Biochemist: The target is a sulfurtransferase from Gammaproteobacteria, possibly just one domain of it, and the binder is a 93-residue minibinder.

Target sequence: MIIPASDLITAAKSNCDCLDHVQAKLFFDRNEDTIVIDVREPKEAESSKLKESVNIPRGLLEMKIMDICDKHDAPILVHCKTGGRASLSANTLQIMGYSNVHVIVADYDDLKMTFG

Starting binder: SGEEEEELERAVEEARREVLEALEGMPSNEEKIHFLNRMMKEFRRRIWELLQKPEMSEEDEREKEFYKRMLRFLYAMKEIVERELAAEEAAAQ

Co-folded model of the target and the binder:
């Protein structure tokens, strides 16, 4: 049996603190040291990007995240287009030892409108 | 090389002294935290720019290492300032 991607994503979301775009903005505004990671592909980020985010495509996240942040309890928000890739990414970060990871589960257009 | 490592260490030490001098000139722990957060954001952005290169030179790797060492220093300074701020807030209650 091959596990469907939707089942994998559902499991990942159950292991993470999931925020909608309004909750994410509130978290970001309350925590000045928040690191916002966009795990979309580079072309997605080139077309539209949150101002404060860093784009690390999901496929490179594990290899590059420690260069950006090696503090285990730093507040991290992870987003993608809809939350699937971000949820999987957050599980990987948790496995690596990052203890303060939050997933934005929202359509990117709503997220961009909320963040400006 | 050993000469390049010595130059990196000197650059980091000089930058750390500059940060300490800037912090000393600030009137509040809240402003120190804001300054440190802004510096950490800038250094993360610089690292991210280097990571976008298809291939990093030895000079690029040394530059990345400079920013990583500075980030560790900035986190350590921020922890100290946060403890001082918490103590101030506890004393004011």
């Amino acid at each position: 049996m091959i596990i469907p991607a939707s089942d994998l994503i559902t499991a990942a979301k159950s292991n993470c603190d999931c925020l909608d775009h309004v909750q994410a903005k509130l978290f970001f505004d309350r925590n000045e040291d928040t690191i916002v990671i966009d795990v979309r592909e580079p072309k997605e980020a080139e077309s539209s990007k949150l101002k404060e985010s860093v784009n690390i495509p999901r496929g490179l996240l594990e290899m590059k995240i420690m260069d950006i942040c090696d503090k285990h309890d730093a507040p991290i928000l992870v987003h993608c287009k809809t939350g699937g890739r971000a949820s999987l990414s957050a599980n990987t970060l948790q496995i690596m030892g990052y203890s303060n990871v939050h997933v934005i589960v929202a359509d990117y257009d709503d997220l961009k409108m909320t963040f400006g | 090389s050993g000469e390049e490592e010595e130059e990196l260490e000197r650059a980091v030490e000089e930058a750390r002294r500059e940060v300490l001098e800037a912090l000393e000139g600030m009137p509040s722990n809240e402003e120190k935290i804001h300054f440190l957060n802004r510096m950490m954001k800038e250094f993360r952005r610089r690292i991210w720019e280097l990571l976008q290169k298809p291939e990093m030179s030895e000079e690029d790797e040394r530059e990345k290492e400079f920013y990583k060492r500075m980030l560790r220093f900035l986190y350590a300074m921020k922890e100290i300032v946060e403890r001082e701020l918490a103590a101030e807030e506890a004393a004011a209650q």

What is the site like?

Structural biologist: The binder's second and third helices lie across the target's hydrophobic I35, V54 and I68, among charged residues such as E32, D33, K64, D67, D70 and K71. Every structure here is a model, and every effect on binding is computed from those models, not measured.

Biochemist: Each round's swaps go into the incumbent, the best binder so far. Can I order L71K without expecting to lose binding?

Structural biologist: No, predicted binding drops. The binder's L71, on helix 3, only grazes the target's D67 and I68. The variant has no reliable pose, so the contacts can't say why it suffers.

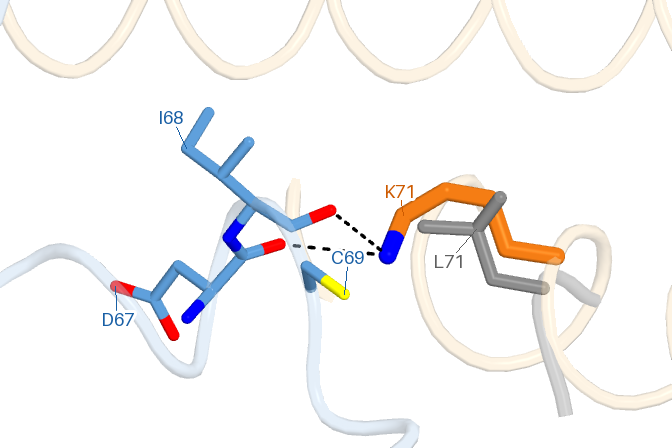
L71K near the target's D67, I68 and C69, with the old side chain gray, the new one orange and target residues blue. Dashes in these pictures mark polar contacts in a single prediction; a bond that most other predictions lack is treated as absent in the text.

Biochemist: Is the Y75I variant predicted to be a stronger binder?

Structural biologist: No, a much weaker one, with no dependable pose. Y75, on helix 3, rests against the target's K71. A flat ring suits a lysine's long hydrocarbon stem, and the shorter, branched isoleucine probably can't replace it.

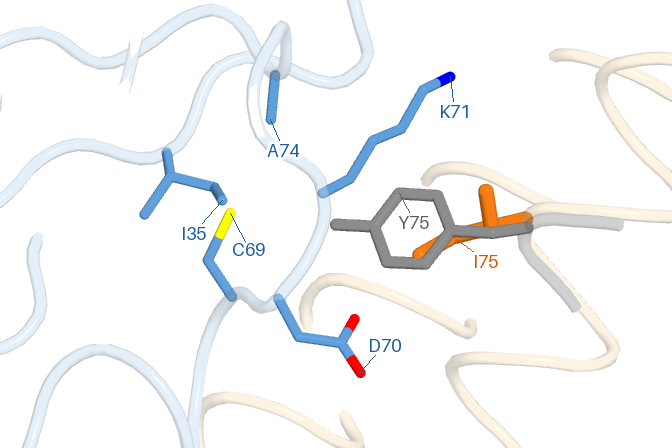
Y75I with the target's I35, C69, D70, K71 and A74.

Biochemist: Is predicted binding gained or reduced with L51D/L71F/E79S?

Structural biologist: Sharply reduced, and the pose becomes uncertain. L51, on helix 2, nestles against the target's K64, D67 and I68, while E79, on helix 3, forms a salt bridge with the target's K71. An aspartate beside D67 looks unfavorable, but the lost bridge or the bulkier F71 could also be responsible.

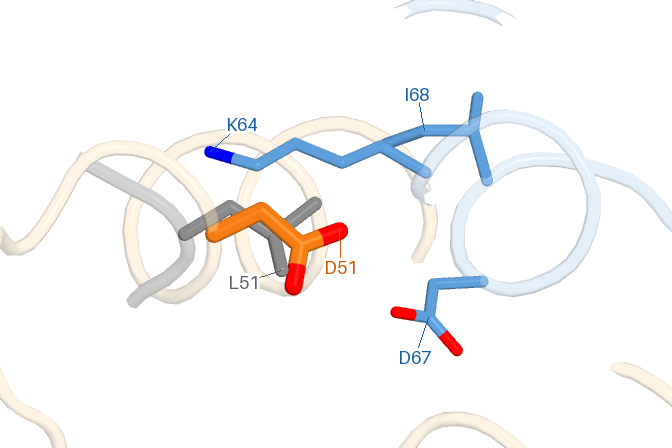
L51D laid onto the incumbent's pose, with the target's K64, D67 and I68.

Biochemist: Would ordering R45F give me a better predicted binder than I have now?

Structural biologist: Yes, a better one, and it becomes the incumbent. Neither arginine nor phenylalanine at this helix 2 position touches the target consistently in these models, so the contacts don't explain the gain.

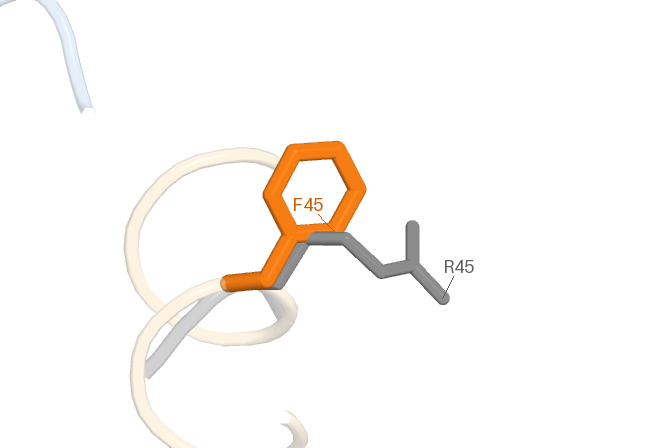
R45F, with no target residue close enough to draw.

Biochemist: How does N37D/Q52L/E79N stack up against the incumbent on predicted binding?

Structural biologist: Far behind, without a trustworthy pose. N37, on helix 2, hydrogen-bonds to the target's E32 and touches D33, so aspartate there may be repelled. But the variant also replaces E79 and changes Q52, which brushes the target's N55, so no single swap takes the blame.

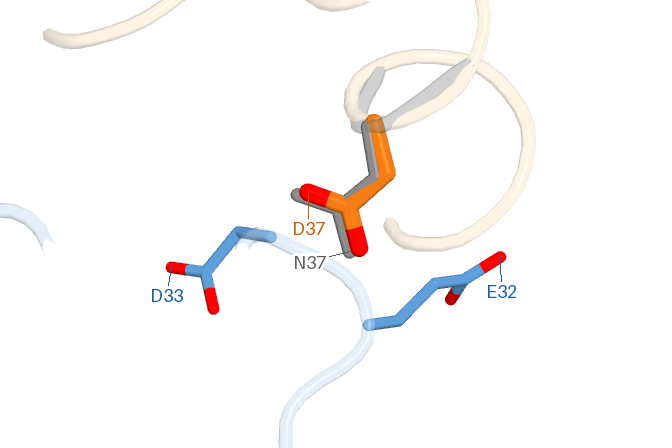
N37D laid onto the incumbent's pose, with the target's E32 and D33.

Biochemist: Can I order L51K and expect to keep binding?

Structural biologist: No, predicted binding falls steeply, and the pose is unresolved. L51 packs against the target's K64 and I68, and its backbone hydrogen-bonds to that lysine. Both charges have now fared badly here, the aspartate alongside other swaps, which suggests this spot wants a hydrophobic side chain.

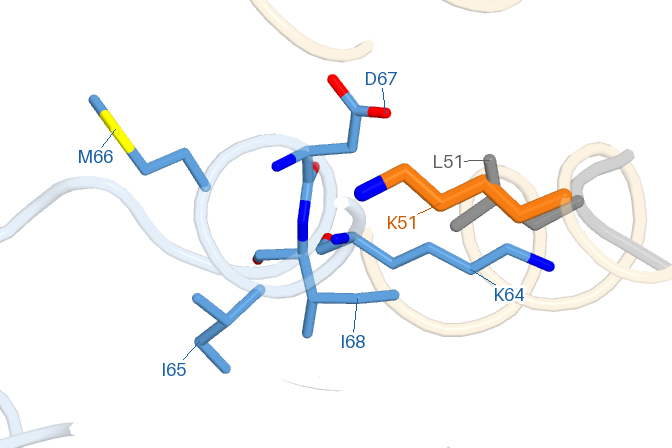
L51K laid onto the incumbent's pose, with the target's K64, I65, M66, D67 and I68.

Biochemist: Does H34R make a stronger binder in the predictions?

Structural biologist: No, a weaker one. H34, on helix 2, both lies against the target's E32 and hydrogen-bonds to it. Arginine offers a complementary charge but yields no reliable pose, so fit may matter more than charge.

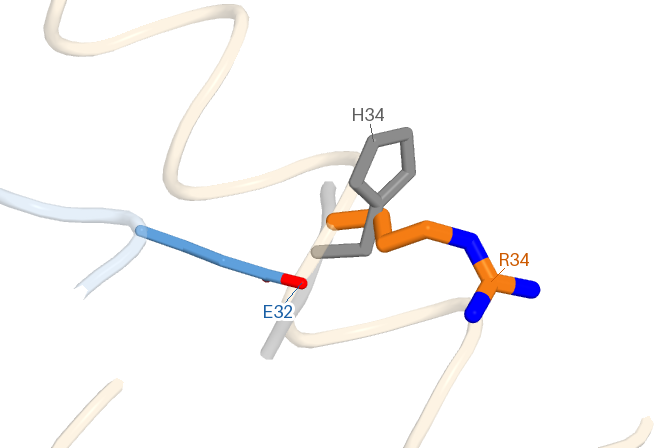
H34R beside the target's E32.

Biochemist: With I47V, is computed binding gained or reduced?

Structural biologist: Neither; it's about unchanged, and I47 stays. Both side chains pack from helix 2 against the target's D67 and I68. Valine is still branched and hydrophobic, and the missing carbon seems dispensable.

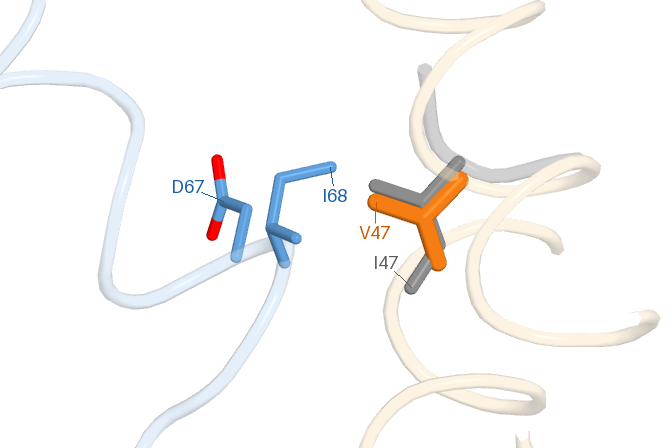
I47V with the target's D67 and I68.

Biochemist: Should I expect a better binder if I order H34T?

Structural biologist: No, a worse one is predicted, with an uncertain pose. Threonine can hydrogen-bond, but it may be too short to reach the target's E32 as histidine does.

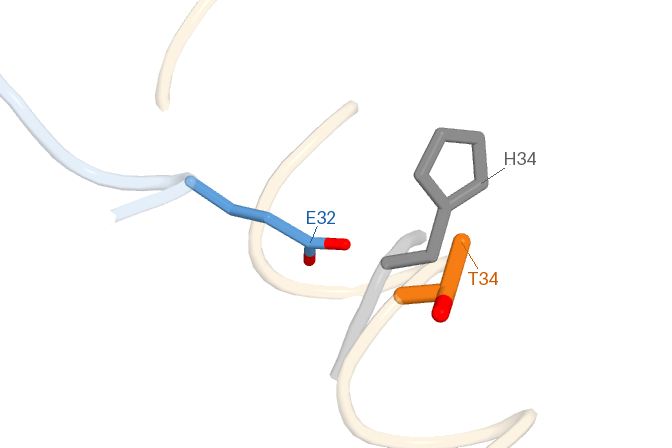
H34T beside the target's E32.

Biochemist: Where does R44M stand against the incumbent on predicted binding?

Structural biologist: Far behind it. R44, on helix 2, lies across the target's I35 and I68, a surface that might seem to suit methionine. Yet no convincing pose emerges. Arginine's reach or its charge near this acidic region may matter, though the packing alone doesn't explain the loss.

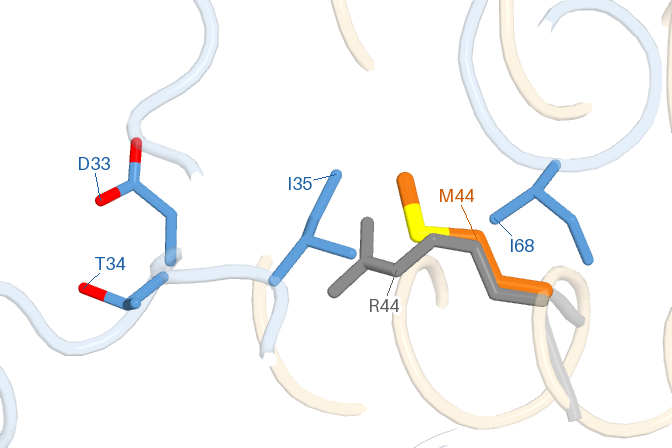
R44M laid onto the incumbent's pose, with the target's D33, T34, I35 and I68.

Biochemist: Can I order F45H/W48S/R72S without a predicted loss of binding?

Structural biologist: Yes, it should hold about steady, so the incumbent stays. On helix 2, W48 packs on the target's V54 and hydrogen-bonds to the backbone of N55, whereas serine only skims them and I68. On helix 3, S72 gives up arginine's salt bridge to the target's D70. H45, like F45, has no lasting contact. The binder's Q52 gains a hydrogen bond to N55's backbone, so losses and gains may cancel.

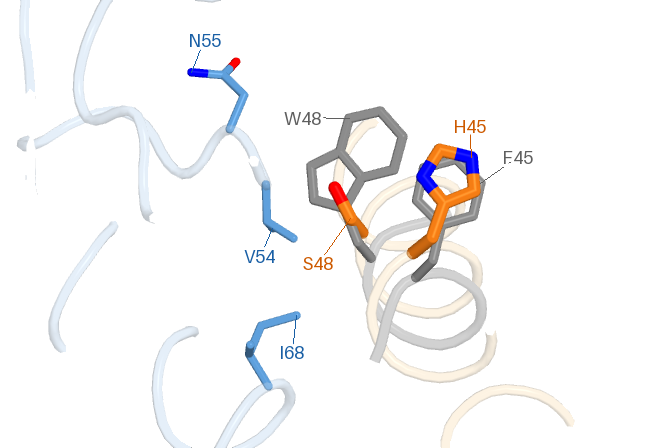
W48S and F45H with the target's V54, N55 and I68.

Biochemist: Is the W48E variant expected to bind more strongly?

Structural biologist: Yes, much more strongly, and it is the new incumbent. Glutamate keeps the packing on the target's V54 and the hydrogen bond to N55's backbone, and adds a salt bridge to the target's K49. That charge pair, which tryptophan cannot form, is the likely reason.

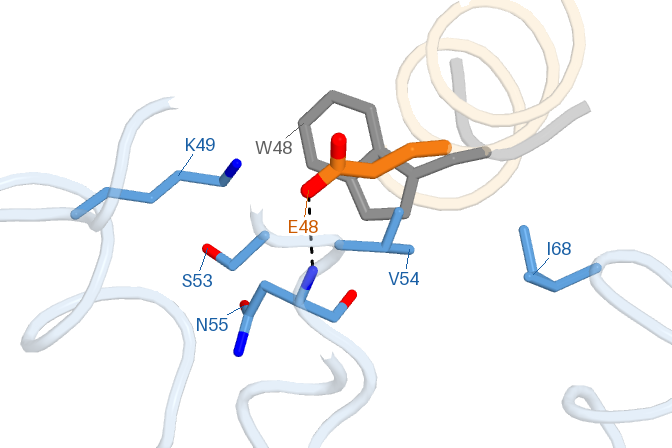
W48E with the target's K49, S53, V54, N55 and I68.

Biochemist: Does R16K/R46K/L71K gain or lose binding in the models?

Structural biologist: It gains, and all three swaps carry forward. Positions 16, on helix 1, and 46, on helix 2, make no steady target contact before or after. Where leucine barely reached, the binder's K71 hydrogen-bonds to the backbone of the target's D67 and I68, and Q52 picks up its bond to N55. Lysine's amine suits backbone carbonyls, but no swap is isolated here. L71K alone was unfavorable in the starting design, so its effect may depend on the surrounding sequence.

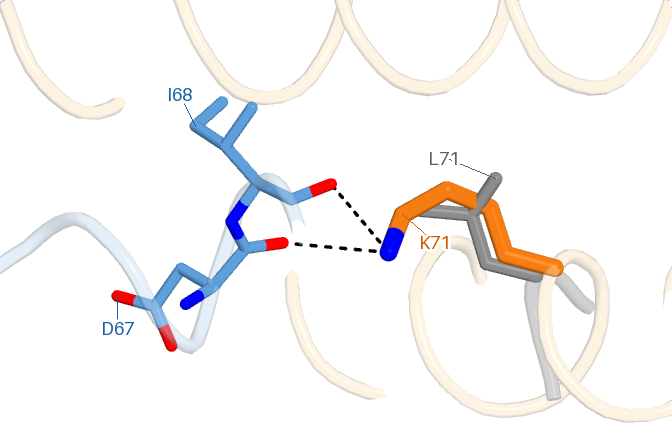
L71K with the target's D67 and I68.

Biochemist: Would ordering E42R get me a better predicted binder?

Structural biologist: No, an equivalent one, so E42 stays. This helix 2 position has no regular target contact with either charge. The binder's Q52 loses its bond to the target's N55, at no evident cost.

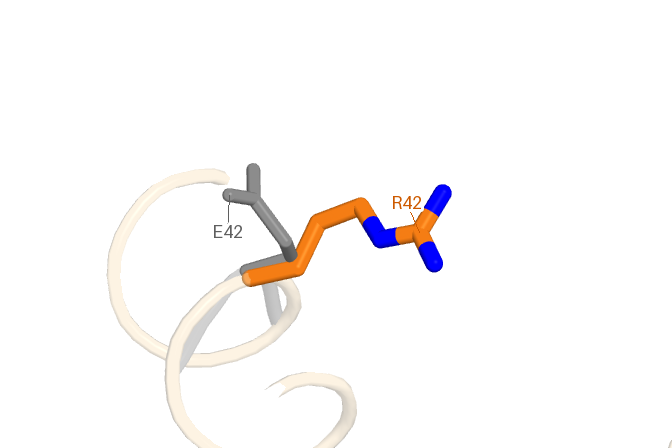
E42R, with no target residue near enough to draw.

Biochemist: How does E48S compare with the incumbent on computed binding?

Structural biologist: It falls behind. Serine still touches the target's V54 but loses both the K49 salt bridge and the N55 backbone bond. That supports the idea that glutamate's length and charge are what help here.

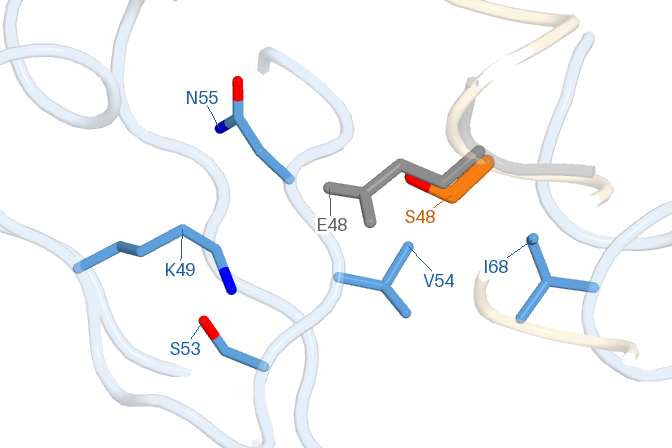
E48S with the target's K49, S53, V54, N55 and I68.

Biochemist: Can I order Q52R without expecting weaker binding?

Structural biologist: Yes, predicted binding is roughly level, and the incumbent stands. Arginine at this helix 2 position drops glutamine's hydrogen bond to the target's N55 backbone and finds no steady replacement. That bond again looks optional.

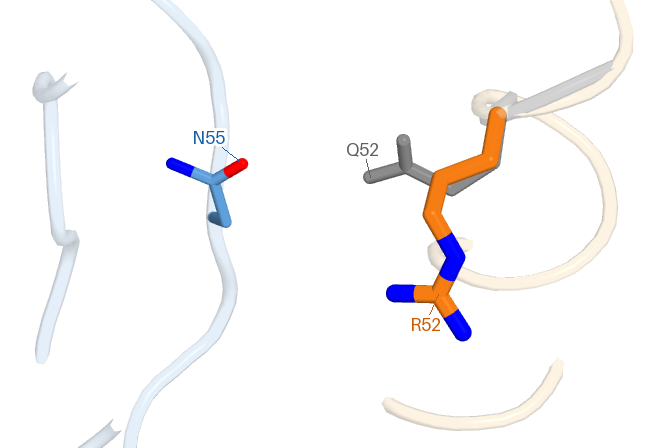
Q52R near the target's N55.

Biochemist: Is H34K predicted to be a stronger binder?

Structural biologist: No, weaker. Lysine still lies against the target's E32 but lacks histidine's hydrogen bond. With arginine and threonine also behind, the ring probably holds a donor in a position the others don't match.

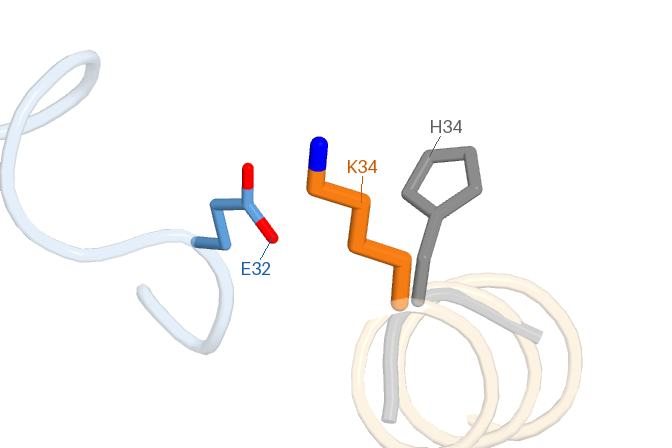
H34K beside the target's E32.

Biochemist: Which design comes out best overall?

Structural biologist: The one carrying R16K/R45F/R46K/W48E/L71K. Its predicted binding is far better than the start's, and its interface is modelled with confidence.

Final binder: SGEEEEELERAVEEAKREVLEALEGMPSNEEKIHFLNRMMKEFRFKIEELLQKPEMSEEDEREKEFYKRMKRFLYAMKEIVERELAAEEAAAQ

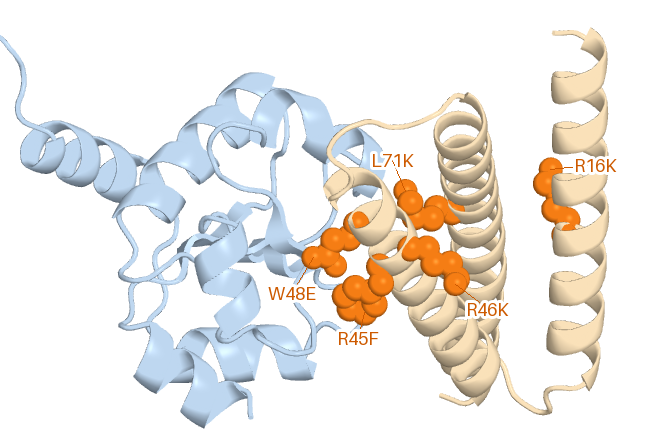
The final complex, with the target pale blue, the binder pale orange and side chains that differ from the start as orange spheres.

Biochemist: So what does this target want from a binder?

Structural biologist: On the binder's helix 2, the predictions favor glutamate at 48 to reach the target's K49 and N55, histidine at 34 for E32, and arginine at 44 across I35 and I68. They favor hydrophobic side chains against the target's I68: leucine at 51, and isoleucine or valine at 47. They also prefer phenylalanine to arginine at 45, which in the final model packs on the target's E52 and V54.

On helix 3, they favor tyrosine at 75 against the target's K71. The final model also pairs the binder's K64 and K68 with the target's D67, R72 with D70 and K78 with D33, and on helix 2, K41 with E52 and N37 with E32, though none of these is tested alone. Lysine at binder position 71 can bond to the target's backbone, but comes out ahead only alongside other swaps.

Positions 42 and 52 tolerate arginine. The predictions argue against charge at 51, methionine at 44, isoleucine at 75, trading E48 for serine, and replacing H34, even with a positive residue that seems to complement the target's E32.